The binder covered a surface of helices, strands and adjoining loops on a DUF2325 domain-containing protein from Myxococcota. This surface offered hydrophobic side chains, exposed backbone and several charged groups, most of them positive.

Target sequence: MPPSKSAEPSTVLLLGGKGGLLRHYRDAVEEQGYKLRYFEKRLPSNQRRTLGKVALVVVMVNMMSHALLNQAREAADEGASVVYLKTASVSALRDALSRRA

Starting minibinder, 69 residues: MSEEYVKSIIKHFIKEEMKKYGKKSNEMFNRVIDLVVVYIVLHSDGDEKVFTSADYKKIRELVREGLKQ

Here is the predicted structure of the unmutated complex.
């Protein structure tokens, strides 16, 4: 049996931002072939192990939660890059993702 | 970003954290890393700043060194 190749899209973990833009954030992430996991204000510790392989973390720095920053740092320890955006705009997210595509 | 710039930011936040909490700890170590990263982001040009895993490893090493004095 040959080893199967991975068919699952990698996950983008998006932290902060504006929850009302979630559908637009998801569209931007999925346009690049990623899955979105989104947490606006906190990531409960019991959900952290359910994230799977995180390829990229995007932090919208209009929020200053140490809990969210902990998540970015832990993902970086496991190999993910962390992109910090100064705005919560969908266009900034889209641009950052296309630069990494 | 130069290593000297990052070291100066680290020294600043270690000093501030020592004033506030009085003792070194793993929590302080992690807080300093987070504060340094956010400071660099907020004082950088442009709308985004990228930190790779290697960037985080370097910052972690520099903070650890700064805490040893």
């Amino acid at each position: 049996m040959p080893p199967s190749k991975s068919a699952e899209p990698s996950t983008v973990l998006l932290l902060g931002g504006k929850g009302g833009l979630l559908r637009h954030y998801r569209d931007a992430v999925e346009e690049q072939g990623y899955k979105l996991r989104y947490f606006e204000k906190r990531l409960p510790s019991n959900q952290r192990r359910t994230l799977g392989k995180v390829a990229l973390v995007v932090v919208m720095v209009n929020m200053m939660s140490h809990a969210l920053l902990n998540q970015a740092r832990e993902a970086a320890d496991e190999g993910a890059s962390v992109v910090y955006l100064k705005t919560a705009s969908v266009s900034a997210l889209r641009d950052a993702l296309s630069r990494r595509a | 970003m130069s290593e000297e710039y990052v070291k100066s930011i680290i020294k600043h936040f270690i000093k501030e954290e020592m004033k506030k909490y009085g003792k070194k700890s793993n929590e302080m170590f992690n807080r300093v890393i987070d504060l340094v990263v956010v400071y660099i982001v907020l004082h950088s040009d442009g709308d985004e700043k990228v930190f790779t895993s290697a960037d985080y490893k370097k910052i972690r090493e520099l903070v650890r060194e700064g805490l040893k004095q």

The binder's second helix lay across the target's His66, Leu69, Arg73 and Tyr84. The following loop paired with target backbone at Val82, Tyr84 and Lys86, and the third helix reached Ala76 and Asp77. Below, residues numbered up to 60 are the binder's, and higher numbers are the target's.

All structures and binding changes came from a model's prediction of each variant's interface, not from measurement. Each variant was built from, and compared with, the best design so far, called the working design.

## Variant 1: Arg60→Glu

The Arg60→Glu variant was predicted to bind the target worse. Arg60, in the third helix, had formed a salt bridge with target Asp77. Glutamate only grazed Arg73, and the binder's Asn30 and Ser53 lost contacts too. Reversing the charge near an acidic partner probably accounted for the decline.

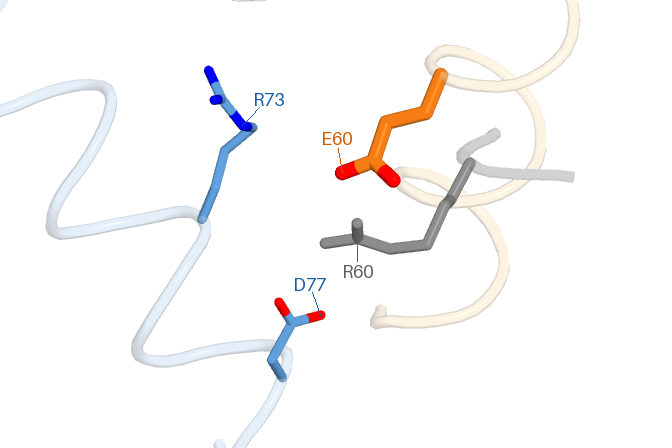
Arg60→Glu near Arg73 and Asp77, with the old side chain gray, the new one orange and target residues blue. Here and below, any dashes link polar atoms that lie close in one sampled model; the text follows the consensus of the predictions, so the two can differ.

## Variant 2: Tyr56→Leu

Introduced into the binder, Tyr56→Leu gave a severely compromised predicted affinity. From the third helix, tyrosine had rested against target Arg73, Ala76 and Val82 and hydrogen-bonded to Tyr84. Leucine kept only the Val82 contact, presumably because it lacked the ring's reach and the hydroxyl group.

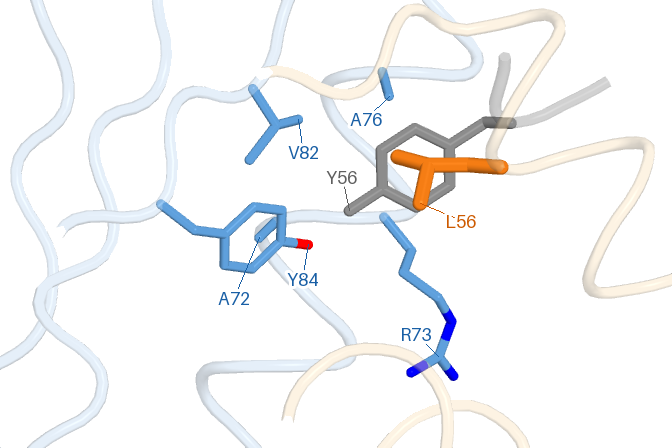
Tyr56→Leu among target Arg73, Ala76, Val82 and Tyr84.

## Variant 3: Val41→Leu + Leu42→Phe

For Val41→Leu + Leu42→Phe, the forecast was a large impairment of binding. In the second helix, Val41 had nestled against target Val61 and Tyr84, while Leu42 skimmed Val61 and Lys86. The variant could not be placed reliably on the target. Two larger side chains may have crowded this patch, but their effects could not be separated.

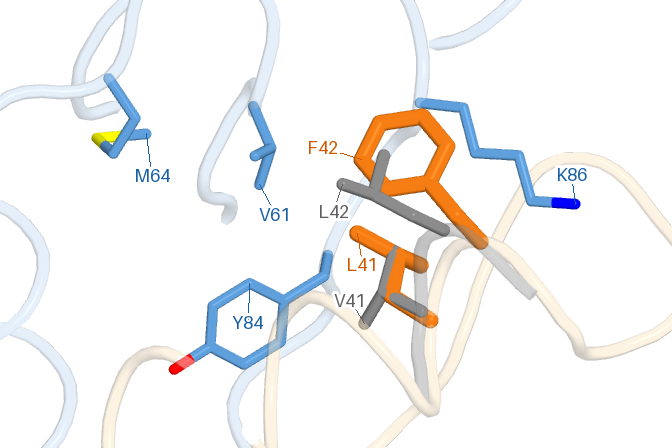
Val41→Leu + Leu42→Phe beside target Val61, Met64, Tyr84 and Lys86.

## Variant 4: Val37→Ser + Phe51→Leu

Under Val37→Ser + Phe51→Leu, modelled binding was far worse. Val37 in the second helix and Phe51 in the loop had both leaned on target Tyr84. No dependable complex emerged, plausibly because the smaller replacements together left that ring with too little hydrophobic cover.

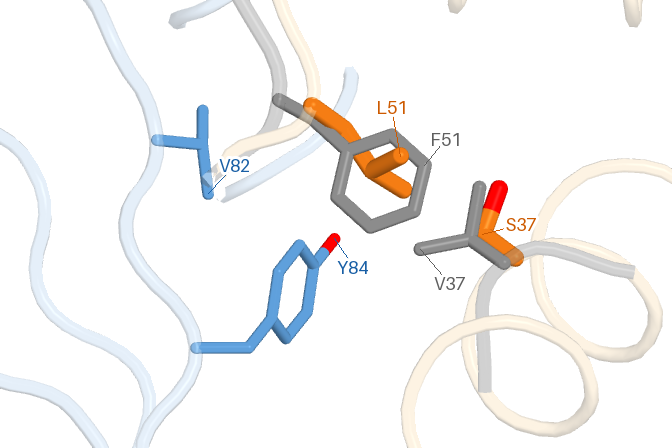
Val37→Ser + Phe51→Leu near target Val82 and Tyr84.

## Variant 5: Ile33→Leu

Next came Ile33→Leu, which sharply lowered the predicted affinity relative to the working design. Ile33, in the second helix, had lain against target Arg73, and with leucine the binding position became uncertain. Since these residues are isomers, side-chain shape seemed to matter beyond hydrophobicity alone.

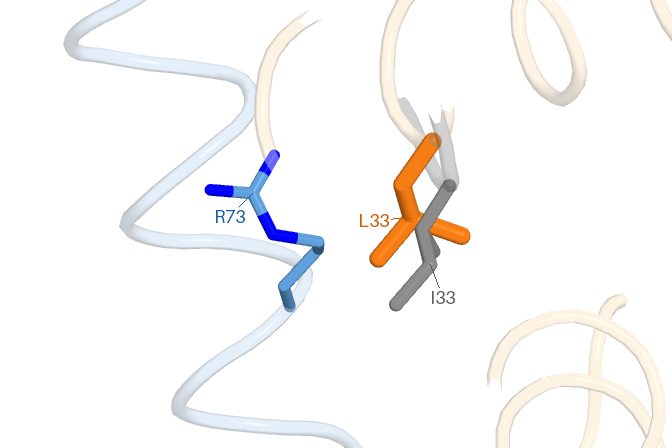
Ile33→Leu beside target Arg73.

## Variant 6: Leu42→Glu + Arg60→Glu

The Leu42→Glu + Arg60→Glu variant was expected to bind less well. Glu42 only brushed target Lys86 and no longer reached Val61. This time Glu60 formed a salt bridge with Arg73, but the bridge to Asp77 was again missing. As in variant 1, Asn30 and Ser53 lost contacts, so the new ion pair apparently did not repay what was given up.

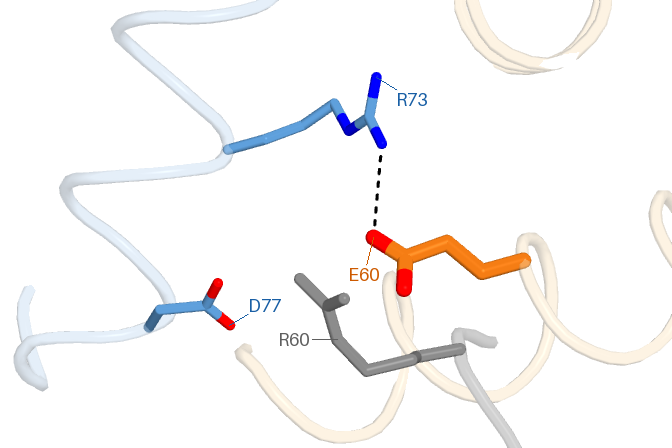
Arg60→Glu with target Arg73 and Asp77.

## Variant 7: Phe51→Leu

On its own, Phe51→Leu compromised the computed affinity. Leucine preserved both the backbone hydrogen bond to target Val82 and the contact with Tyr84, so the contacts did not explain the loss, although an aromatic ring may fit better. The decline was milder than in variant 4, suggesting that Val37→Ser had added to the damage there.

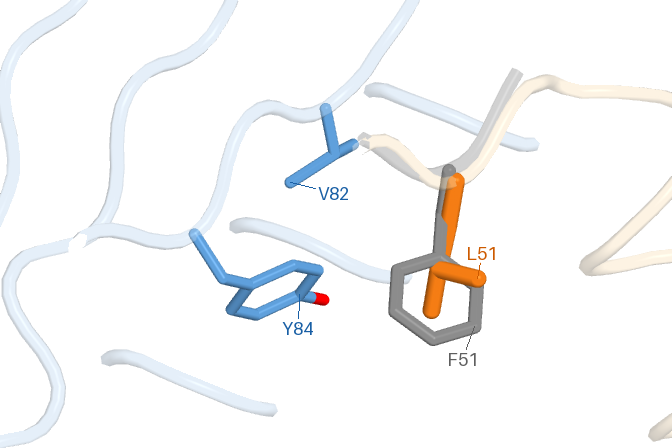
Phe51→Leu beside target Val82 and Tyr84.

## Variant 8: Asn30→Val

For Asn30→Val, the prediction was a major impairment. Asn30, in the second helix, had touched target Arg73, whereas the variant had no trustworthy bound arrangement. An amide can accept hydrogen bonds from arginine, and the nonpolar, branched valine was probably a poorer neighbour for that charge.

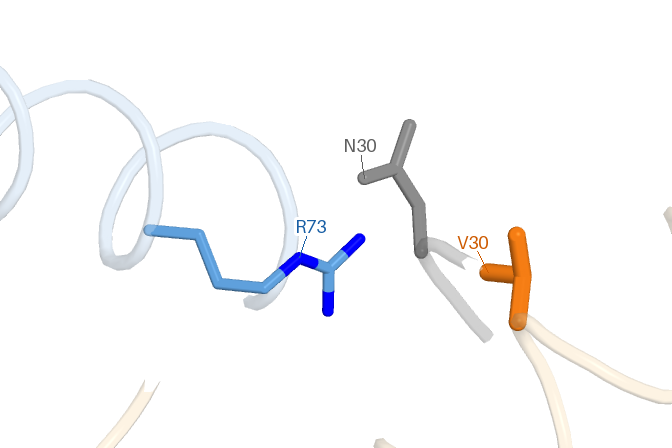
Asn30→Val next to target Arg73.

## Variant 9: Asn30→Met + Glu48→Asn

With Asn30→Met + Glu48→Asn, predicted binding was much weaker. The pair removed the amide beside target Arg73 and a loop glutamate that had touched Val83 and formed a salt bridge with Arg99. The modelled complex was too uncertain to interpret, and either substitution could have been responsible.

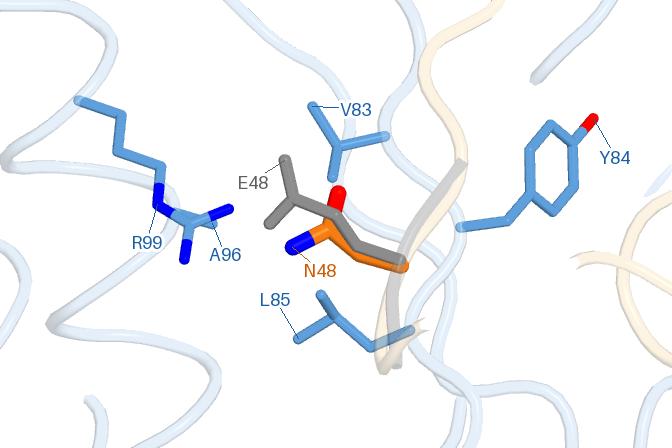
Glu48→Asn near target Val83, Leu85, Ala96 and Arg99.

## Variant 10: Asp34→Gln + Leu42→Tyr

Relative to the working design, Asp34→Gln + Leu42→Tyr greatly lowered the expected affinity. Asp34, in the second helix, had contacted target Leu69 and paired with Arg73. Glutamine lengthened that side chain and removed its charge, while tyrosine added bulk near Val61 and Lys86. With no reliable placement, neither substitution could be singled out.

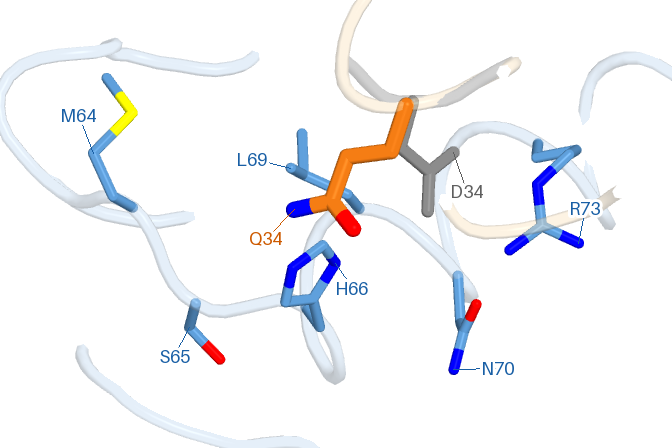
Asp34→Gln, overlaid on the earlier design's pose, near target His66, Leu69, Asn70 and Arg73.

## Variant 11: Lys49→Tyr

The Lys49→Tyr variant was predicted to bind more weakly. This loop position was joined to target Tyr84 by a backbone hydrogen bond, which tyrosine preserved without adding a contact of its own. The contacts left the decline unexplained.

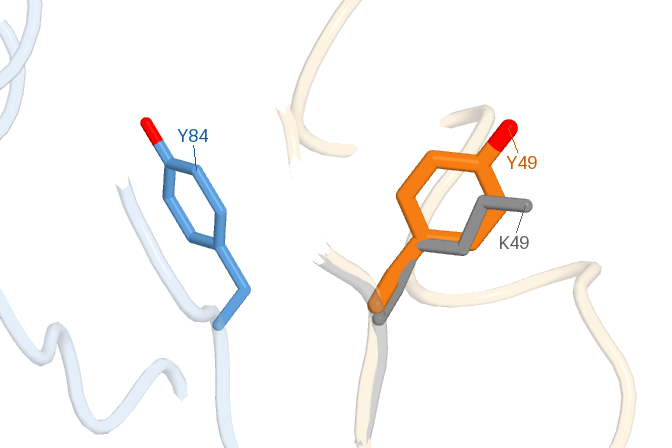
Lys49→Tyr beside target Tyr84.

## Variant 12: Asp34→Asn

Placed in the binder, Asp34→Asn improved the predicted affinity. Asparagine gave up the salt bridge but hydrogen-bonded to target His66, Asn70 and Arg73 while staying against Leu69. Unlike aspartate, an amide both donates and accepts hydrogen bonds, which probably suited this polar cluster. Glutamine in variant 10 had offered the same group, but on a longer side chain and alongside a second substitution.

Although Val41 and Ser53 lost some contacts, this variant became the working design.

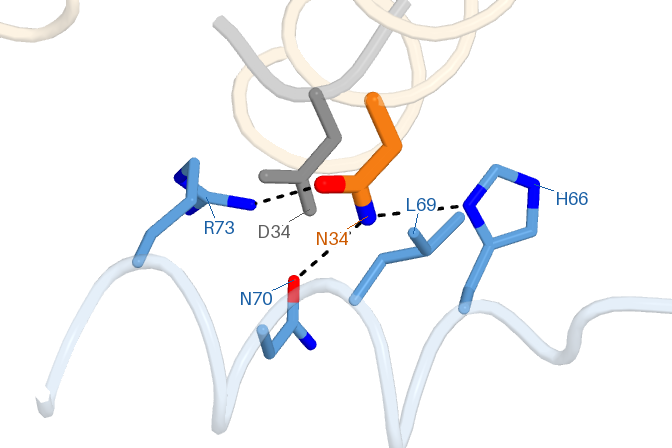
Asp34→Asn among target His66, Leu69, Asn70 and Arg73.

## Variant 13: Arg31→Leu

For Arg31→Leu, the model pointed to impaired binding. Both side chains reached target His66 from the second helix, and Val41 even regained its contact with Val61. The contacts gave no reason for the loss, though the position may favor a long polar residue.

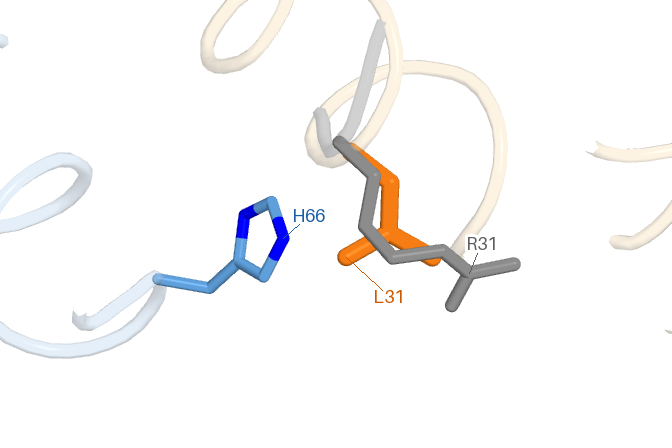
Arg31→Leu against target His66.

## Variant 14: Val37→Ile + Gly46→Ser

Under Val37→Ile + Gly46→Ser, modelled binding was better. Ile37 kept valine's contact with target Tyr84 and extended to Arg73. In the loop, Ser46 lost glycine's backbone hydrogen bond to Lys86 and only grazed that residue. Elsewhere, Val38 and Val41 settled against Val61, and Val41 against Lys86, while Phe51 and Tyr56 lost their links to Val82.

Closer packing along the second helix may have outweighed these losses, but neither substitution was tested alone. Both joined Asn34 in the working design.

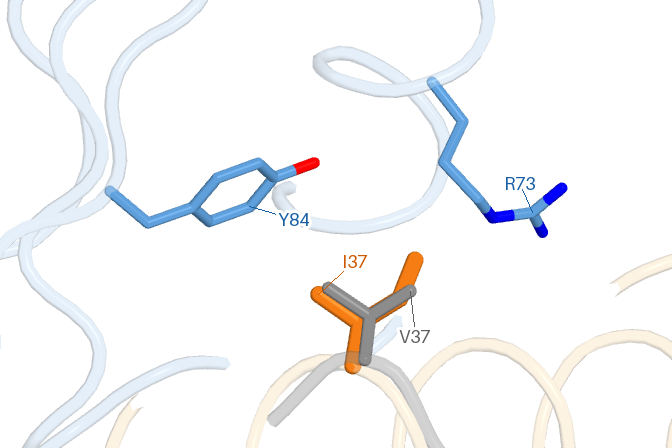
Val37→Ile with target Arg73 and Tyr84.

## Variant 15: Ile33→Val + Glu48→Tyr

Next, Ile33→Val + Glu48→Tyr lowered the computed affinity steeply. The shorter Val33 had no stable contact with the target, and Ile37 also left Arg73. Tyr48 spread across target Val83, Leu85, Ala96 and Arg99, but forfeited glutamate's salt bridges to Arg99 and Arg100. Its broader packing evidently did not offset the combined losses.

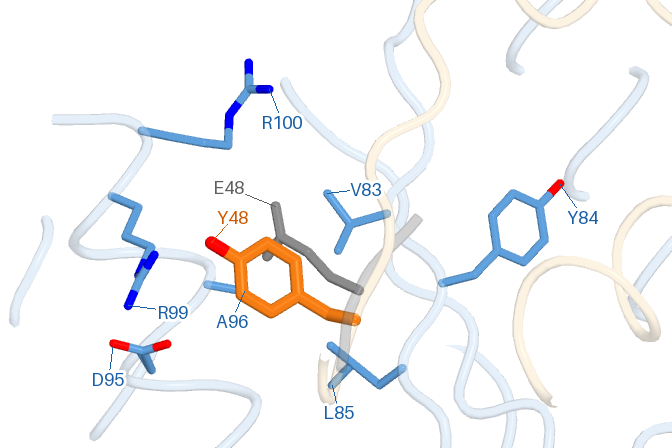
Glu48→Tyr near target Val83, Leu85, Ala96, Arg99 and Arg100.

## Variant 16: Leu42→Met

The Leu42→Met variant was expected to bind far worse. Leucine by now rested against target Val61, and methionine touched both Val61 and Lys86. However, Val41 lost its packing with Lys86, and Val50 with Val83. The longer side chain may have unsettled its neighbours, though these small shifts hardly explained so large a drop.

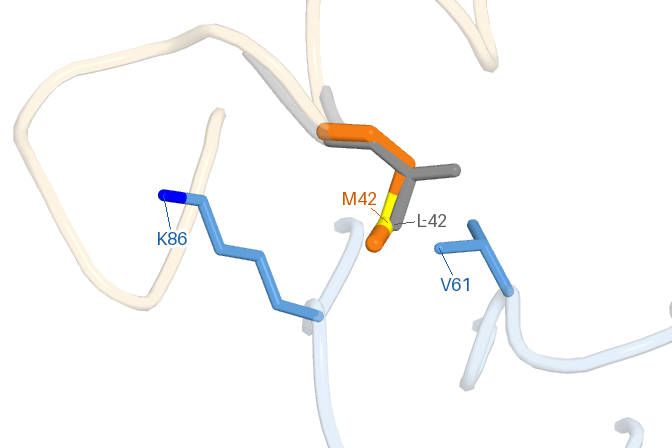
Leu42→Met beside target Val61 and Lys86.

## Variant 17: Ile33→Val + Leu42→Met

Introduced together, Ile33→Val + Leu42→Met badly compromised the predicted affinity. Met42 again reached target Val61 and Lys86, while Val33 scarcely met Arg73. As in variant 15, Ile37 lost Arg73, and Val38 and Val41 lost Val61, hinting that Ile33 helped seat the helix. Methionine alone had already caused a large decline, so valine's share remained uncertain.

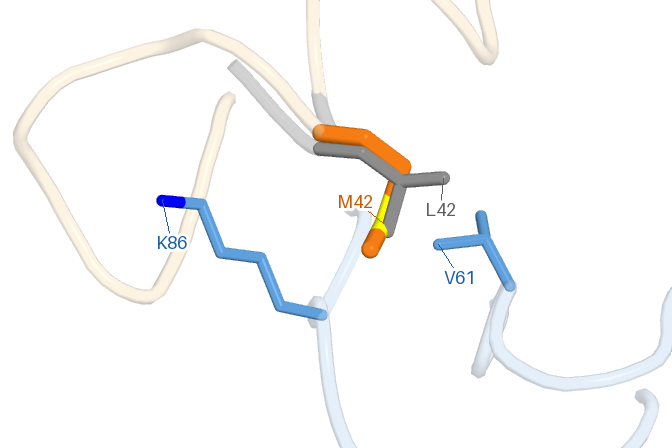
Leu42→Met with target Val61 and Lys86.

## Variant 18: Lys49→Leu

For Lys49→Leu, the computed result was impaired binding. The backbone hydrogen bond to target Tyr84 survived. Ser46, Phe51 and Tyr56 regained contacts, while Ile37, Val38 and Val41 each lost some. Together with variant 11, this suggested a preference for lysine over hydrophobic residues here, though no direct contact accounted for it.

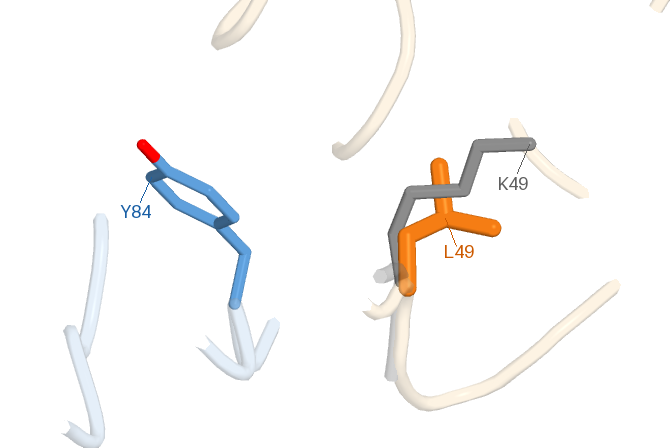
Lys49→Leu beside target Tyr84.

## The final design and what the target favors

The best design was variant 14, carrying Asp34→Asn + Val37→Ile + Gly46→Ser. Its interface was modelled with confidence, and it was predicted to bind far better than the starting design.

Final sequence: MSEEYVKSIIKHFIKEEMKKYGKKSNEMFNRVINLVIVYIVLHSDSDEKVFTSADYKKIRELVREGLKQ

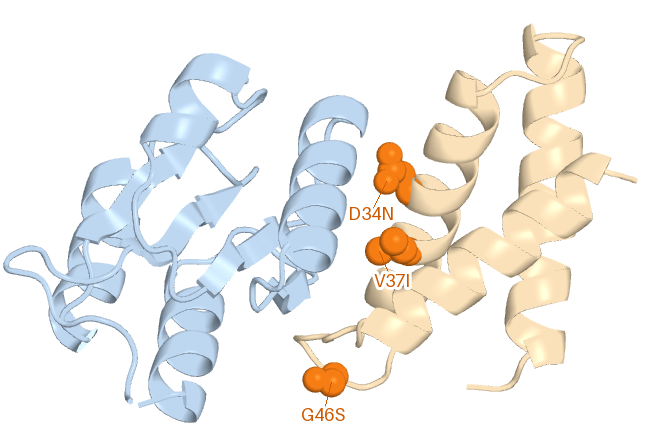
The whole final complex, with the target pale blue, the binder pale orange and side chains that differ from the start shown as orange spheres.

Around target Arg73, the predictions favored short amides at binder positions 30 and 34, with Asn34 also bonding to His66 and Asn70. They favored branched hydrophobic residues along the same helix: Ile33 against Arg73, Ile37 spanning Arg73 and Tyr84, and Val41 and Leu42 against Val61. Aromatic rings at 51 and 56 were preferred beside Tyr84, with Tyr56 adding a hydrogen bond.

The best design also kept the loop's backbone pairing with target Tyr84 and Lys86, and matched the target's charges, with Glu48 facing Arg99 and Arg100, and Arg60 facing Asp77.

The predictions argued against reversing the charge at 60, replacing the aromatics with leucine, or putting hydrophobic residues in place of Asn30, Arg31 or Lys49. Even conservative substitutions at 33 and 42 were costly. Variants that altered Glu48, enlarged Val41 or put serine at 37 also fared poorly, though each carried a second substitution.